The target is an HMA (heavy-metal-associated) domain-containing protein from Flavobacteriaceae, and the binder is a nanobody of 123 residues.

Target sequence: MKKIILALVVACSTLTIQAQELKKDEVQVTQQKPNKNKKVEFEVNGNCDMCKKRIEKAAYSVKGVKSAIWNADHQDIHLIIDESKCSVLDVQKAIAKVGHDTAGVKATDEQYGAIHGCCQYRTQETH

Starting binder sequence: QVQLVESGGALVQPGGSLRLSCAASGFTLSGANNRWYRQAPGKEREWVAGITAILDYTSYEDSVKGRFTISRDDARNTVYLQMNSLKPEDTAVYYCAAVDYSSYLLGGPEYYWGQGTQVTVSS

Structure prediction before any mutation:
Amino acid sequence: MKKIILALVVACSTLTIQAQELKKDEVQVTQQKPNKNKKVEFEVNGNCDMCKKRIEKAAYSVKGVKSAIWNADHQDIHLIIDESKCSVLDVQKAIAKVGHDTAGVKATDEQYGAIHGCCQYRTQETH
Amino acid sequence: QVQLVESGGALVQPGGSLRLSCAASGFTLSGANNRWYRQAPGKEREWVAGITAILDYTSYEDSVKGRFTISRDDARNTVYLQMNSLKPEDTAVYYCAAVDYSSYLLGGPEYYWGQGTQVTVSS
Repeated sequence: MKKIILALVVACSTLTIQAQELKKDEVQVTQQKPNKNKKVEFEVNGNCDMCKKRIEKAAYSVKGVKSAIWNADHQDIHLIIDESKCSVLDVQKAIAKVGHDTAGVKATDEQYGAIHGCCQYRTQETH
Repeated sequence: QVQLVESGGALVQPGGSLRLSCAASGFTLSGANNRWYRQAPGKEREWVAGITAILDYTSYEDSVKGRFTISRDDARNTVYLQMNSLKPEDTAVYYCAAVDYSSYLLGGPEYYWGQGTQVTVSS
């Protein structure tokens, strides 16, 4: 499901455009206008109902997240975000901070180790 | 040109076993989440099993736990579904899928699907 990546937004071609271009390597290479209802999916690891609550709570703590649904079977999260308020990376960082690996940001060993033993998904423990 | 090709579907009796294969070309399976889905006649396609890219984490739909095993052979770029203790309710077309999250910053993952392989379990 590829979105149309058309950088057809022609703005003033001076330093303003240069500053917007410099942010491409931190965010998507895209239009100059953020999508307020961007559909996003990425891998997030977890193994229990407490994981689902923790992951979704962390995602919702990021300003601009409108919907967050984590699926344990698929090991992925489905988001709707306002790109003018947050990035995919912002959400990945928030989820990693509460101990859950994501596609773009891994939890530190300390963050992972702080979660309940039954939720320690790296060893595929069941509860 | 990404291509996933399932094979191994057959007619078997209840209690039998089958191993399904999903061979990929134009795409490296170990970099994606790999999943098996199935679709029975007149029903919606449903998820059956998955193995993840990050940790090789495996997961299964409740009705197949303990009977089905997903695995991946990176050298052959192939995902398998070992199906044991087959039941008439397992009768379906089985599809493999690959979900490539490497493009998530561009608005979402790429989904690749195989053509399906028929599994029929009947006495």

The site centers on a target strand running from K38 to E43, together with Q75 and D76. Around these lie loops bearing N45, H74, D101 and Y121, and a helix bearing V88, L89 and Q92. Much of this surface is acidic or polar. Numbering is sequential along each chain and follows no antibody scheme.

All structures and changes in binding described here are predicted, not measured. Each variant is compared with the parent sequence, the best design up to that point.

Once N to A at position 33 and E to K at position 110 are introduced, the nanobody is predicted to become a weaker binder. The mutations remove an amide from CDR1 and reverse a charge in CDR3. Neither the starting design nor this variant can be placed reliably on the target, so contacts offer no explanation.

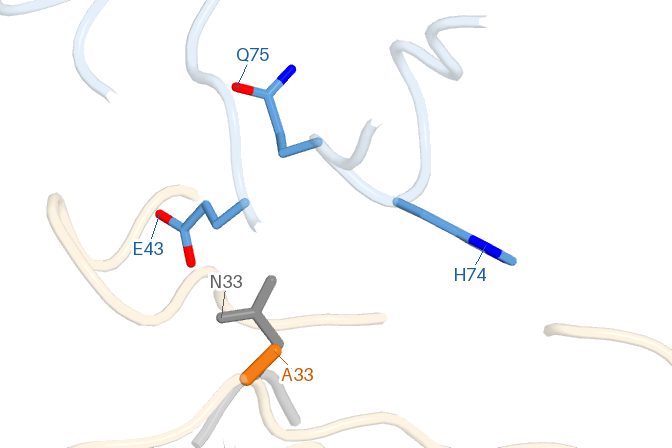
N to A at position 33 is shown with the old side chain in gray, the new one in orange, and target E43, H74 and Q75 in blue. Throughout, dashed lines are the polar contacts of just the one model drawn; some don't hold up in repeat predictions, and the text doesn't count them.

Changing E to D at position 110 and Y to N at position 111 weakens predicted binding. Both CDR3 side chains shrink, and an aromatic ring is lost. The binding geometry remains uncertain, and the pair is dropped.

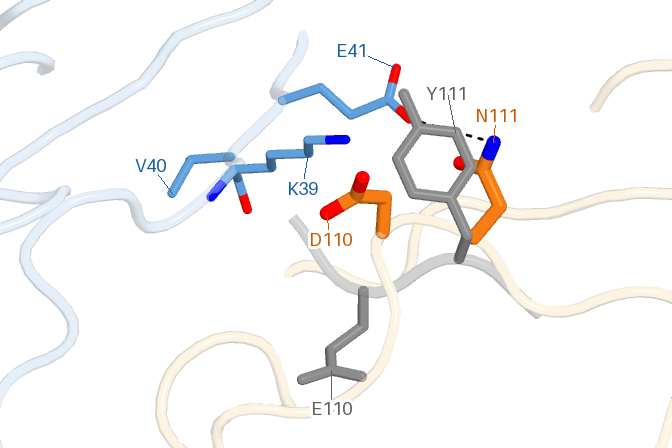
E to D at position 110 and Y to N at position 111 appear with target K39, V40 and E41, the parent overlaid on the variant's pose.

With T to R at position 52, the binder is expected to grip the target worse. A long, positive side chain in CDR2 might seem to suit an acidic site, but there is no dependable model of the complex to show why it does not help.

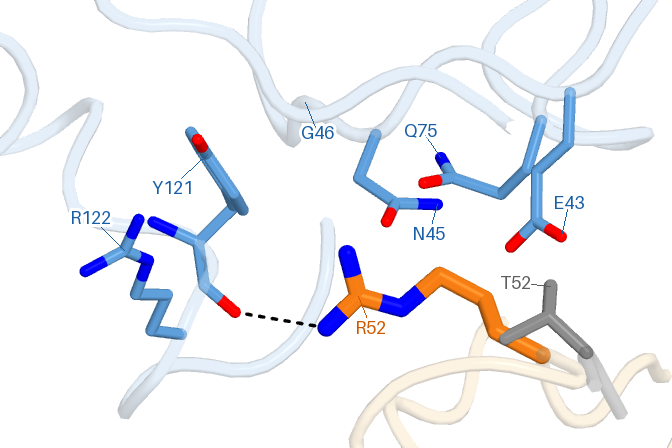
T to R at position 52 is shown with target E43, N45, Q75 and Y121.

Once Y to E at position 101 is introduced, the modelled binding is weaker. An acid in place of this CDR3 ring could be repelled by the target's acids, though without a trustworthy pose that is conjecture. The starting design remains the parent sequence.

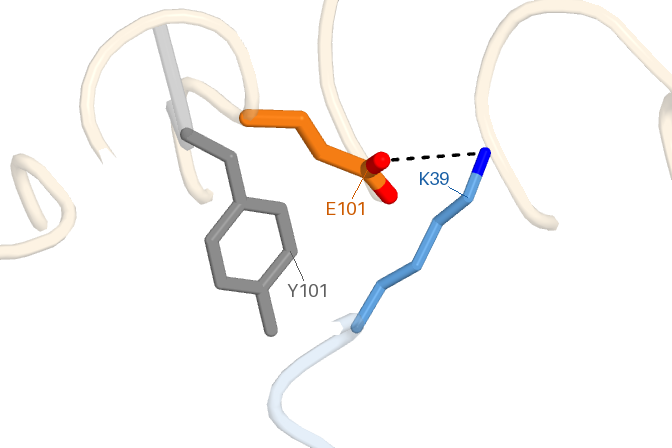
Y to E at position 101 appears with target K39, the parent overlaid on the variant's pose.

The mutation L to S at position 55 strengthens predicted binding. The binder now takes up a well-defined position, with S55 in CDR2 hydrogen-bonded to target N45. A small hydroxyl-bearing side chain probably suits this polar loop better than hydrophobic leucine does. This variant becomes the parent sequence.

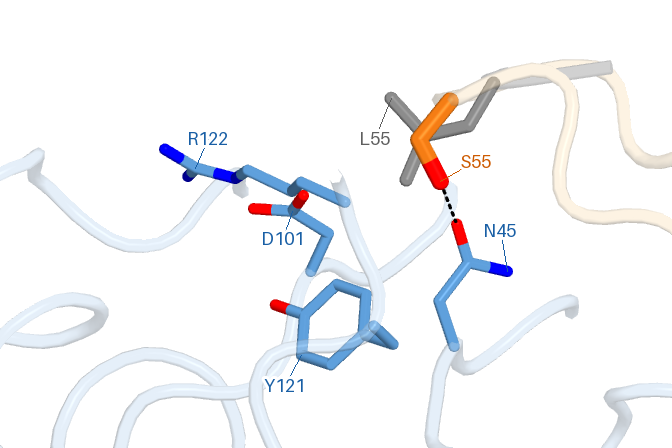
L to S at position 55 is shown with target N45, D101, Y121 and R122.

With R to K at position 35 and Y to N at position 104, the binder is predicted to grip far worse. In the parent, R35 in CDR1 forms a salt bridge with target D76, rests against target H74 and hydrogen-bonds to its backbone, while Y104 in CDR3 lies against target V88. The variant has no reliable pose. Lysine keeps the charge but lacks arginine's flat, multiply bonding head, and asparagine offers less packing surface than tyrosine, so either mutation could be responsible.

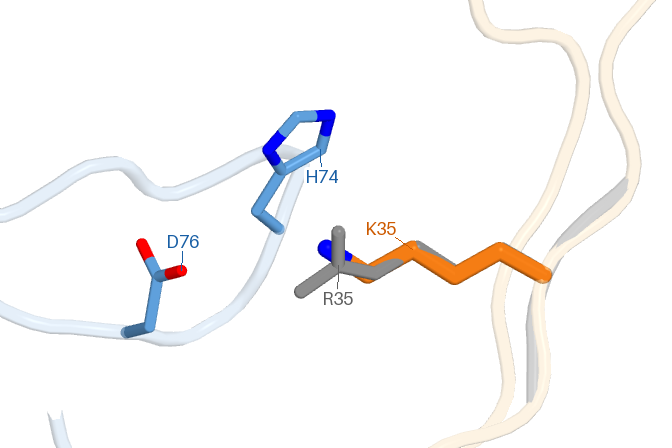
R to K at position 35 appears with target H74 and D76, the variant overlaid on the parent's pose.

Once T to S at position 52 and Y to R at position 101 are introduced, the nanobody is expected to be a far weaker binder. The parent's T52 hydrogen-bonds to target E43 and touches Q75, and its Y101 lies across target E41, F42 and E43 while bonding to D76. Losing a methyl group and a ring may undo this fit, for the variant can no longer be placed with confidence.

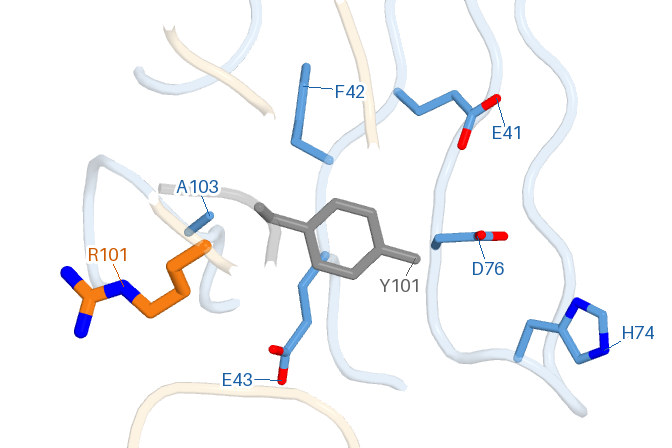
Y to R at position 101 appears with target E41, F42, E43 and D76, the variant overlaid on the parent's pose.

Changing S to N at position 55 and Y to R at position 57 strengthens computed binding. In CDR2, N55 keeps the hydrogen bond to target N45, adds one to D101 and leans on R122. The binder's Y57 only packed against target N47, Q75, Y121 and Q124, whereas R57 hydrogen-bonds to N47, Q75 and the backbone of G46, Y121 and Q124. This polar network plausibly outweighs the contacts lost between binder I54 and target K106 and between binder T58 and target Q124. Both mutations are carried forward.

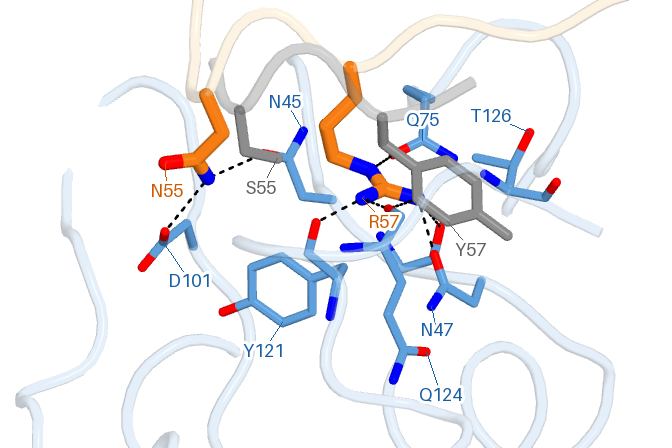
S to N at position 55 and Y to R at position 57 are shown with target N45, G46, N47, Q75, D101 and Y121.

With N to A at position 33 and S to K at position 59, the binder is predicted to grip better. N33 hydrogen-bonded to the backbone of target H74, while A33 merely grazes target E43. In CDR2, S59 bonded to the backbone of target D73 and touched T126, while K59 rests on target Q75. Binder Y37 and I54 gain packing against target H74 and A103 respectively, but T52 loses target E43 and I54 loses target N45. This exchange does not clearly explain the gain. Both mutations are kept, although A33 earlier belonged to a losing pair: a paired result cannot judge one member.

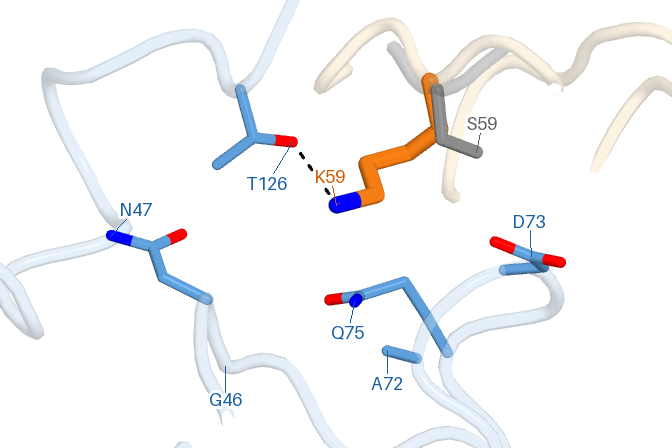
S to K at position 59 is shown with target A72, D73, Q75 and T126.

Once A to Y at position 53 and N to Q at position 55 are introduced, predicted binding becomes weaker. In CDR2, Y53 retains alanine's backbone hydrogen bond to target E43 and adds packing on A103. Q55 still touches target R122 but loses the bonds to N45 and D101. Glutamine's extra methylene may misplace the amide, though the tyrosine could also contribute.

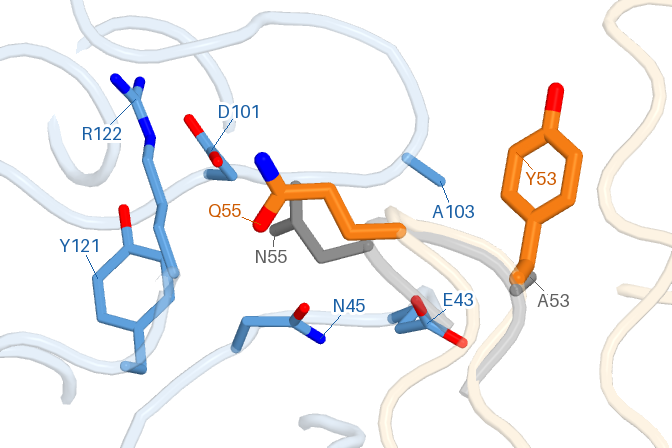
A to Y at position 53 and N to Q at position 55 are shown with target E43, N45, D101, A103 and R122.

The mutation G to E at position 108 strengthens modelled binding. This CDR3 glycine made no lasting contact, whereas glutamate forms a salt bridge with target K38, the likely source of the gain. Even a largely acidic site can offer a local positive partner. Elsewhere, binder I54 regains target N45 and K106, the backbone of binder Y104 bonds to target Q92, and binder Y37 loses its packing on target H74. This variant becomes the parent sequence.

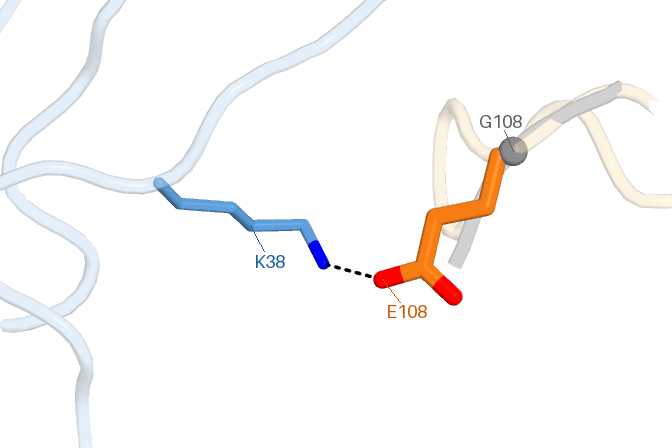
G to E at position 108 is shown with target K38.

With P to N at position 109, the binder is expected to grip worse. Asparagine keeps this CDR3 position against target E41 and adds a hydrogen bond to its backbone, but binder Y37 loses its bond to target H74. Proline's rigidity may be worth more to the loop than the added bond.

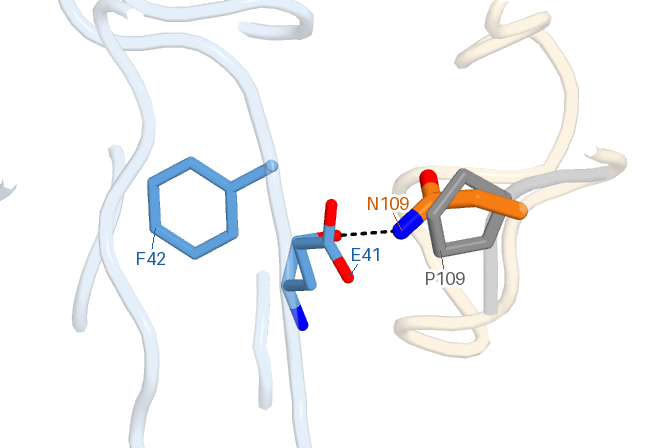
P to N at position 109 is shown with target E41 and F42.

Once L to F at position 105 and Y to H at position 111 are introduced, the nanobody is predicted to be neither a tighter nor a weaker binder. In CDR3, L105 sat against target L89, whereas F105 only brushes target V88 and Q92. H111 preserves tyrosine's hydrogen bond to target E41 but not its packing. A new contact between binder Y101 and target A103 may offset these losses. The parent sequence stands.

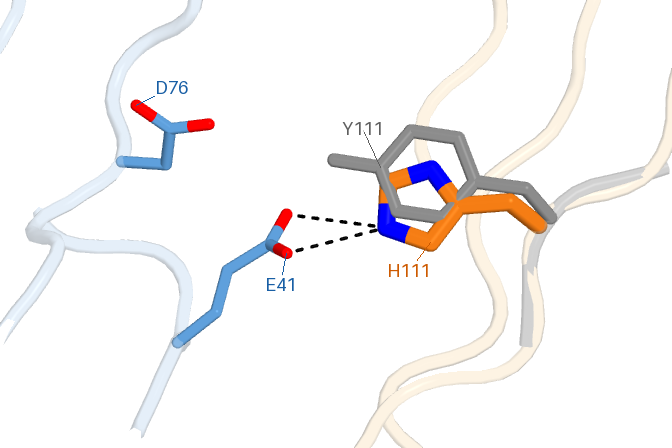
Y to H at position 111 is shown with target E41 and D76.

The mutation R to I at position 35 weakens predicted binding. Isoleucine makes no persistent contact, giving up the salt bridge to target D76 and the hold on H74, and binder Y37 also loses its hydrogen bond to that histidine. This single mutation suggests that arginine's reach and polar head matter here.

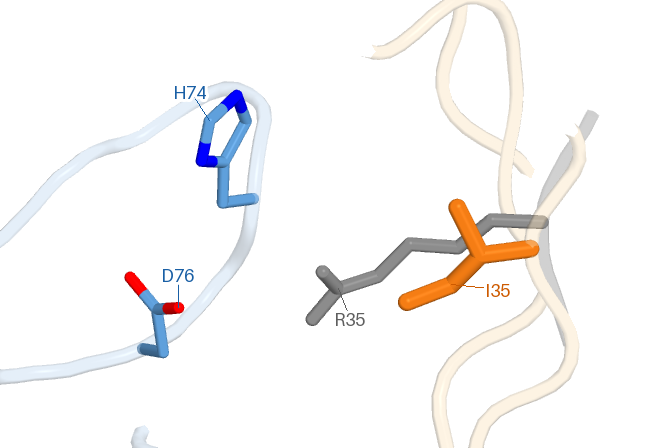
R to I at position 35 is shown with target H74 and D76.

With T to H at position 52 and Y to R at position 101, the computed grip is far worse. H52 touches target Q75 as threonine did. R101 stays against target F42 and trades packing on E43 for salt bridges with E41, E43 and D76, while binder K59 gains one with target D73. However, binder I54 loses target D101 and K106, and binder N55 loses its bond to D101. The new charge pairs may not repay the cost of shedding water and disturbing CDR2, though neither mutation is tested alone.

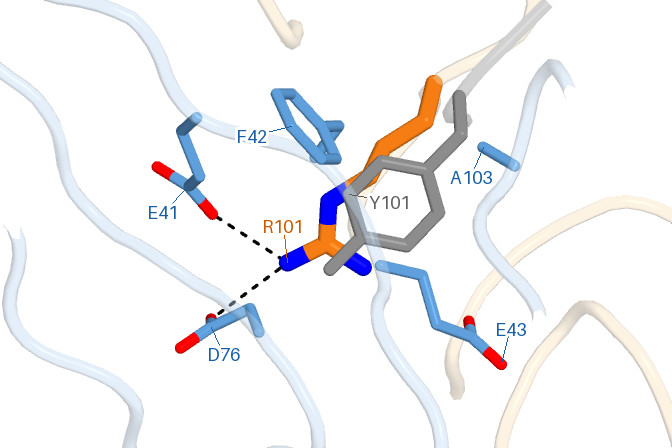
Y to R at position 101 is shown with target E41, F42, E43 and D76.

The best design overall is the variant that introduced E108. It carries N to A at position 33, L to N at position 55, Y to R at position 57, S to K at position 59 and G to E at position 108. It is predicted to bind far better than the start, through a confidently modelled interface.

Final binder sequence: QVQLVESGGALVQPGGSLRLSCAASGFTLSGAANRWYRQAPGKEREWVAGITAINDRTKYEDSVKGRFTISRDDARNTVYLQMNSLKPEDTAVYYCAAVDYSSYLLGEPEYYWGQGTQVTVSS

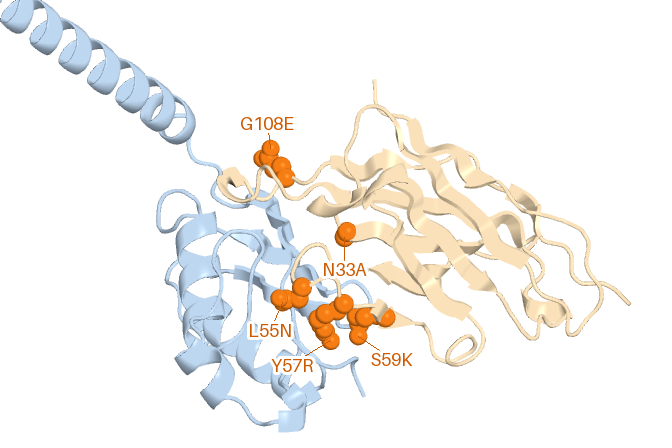
The final complex is shown with the target in pale blue, the binder in pale orange, and side chains that differ from the start as orange spheres.

Against this target, the predictions favor a binder that meets the polar loops with well-placed hydrogen bonds: a short amide at position 55 for target N45 and D101, arginine at 57 for target N47, Q75 and nearby backbone, and arginine at 35 for target H74 and D76. Binder W47 and I54 supply hydrophobic packing. Along the target strand, the favored CDR3 has tyrosine at 101, an acid at 108 facing target K38, proline at 109 and a hydrogen-bonding ring at 111. The predictions disfavor leucine at 55, replacing R35 or P109, and variants with a bulky residue at 52 or a charge of either sign at 101, even when new salt bridges form.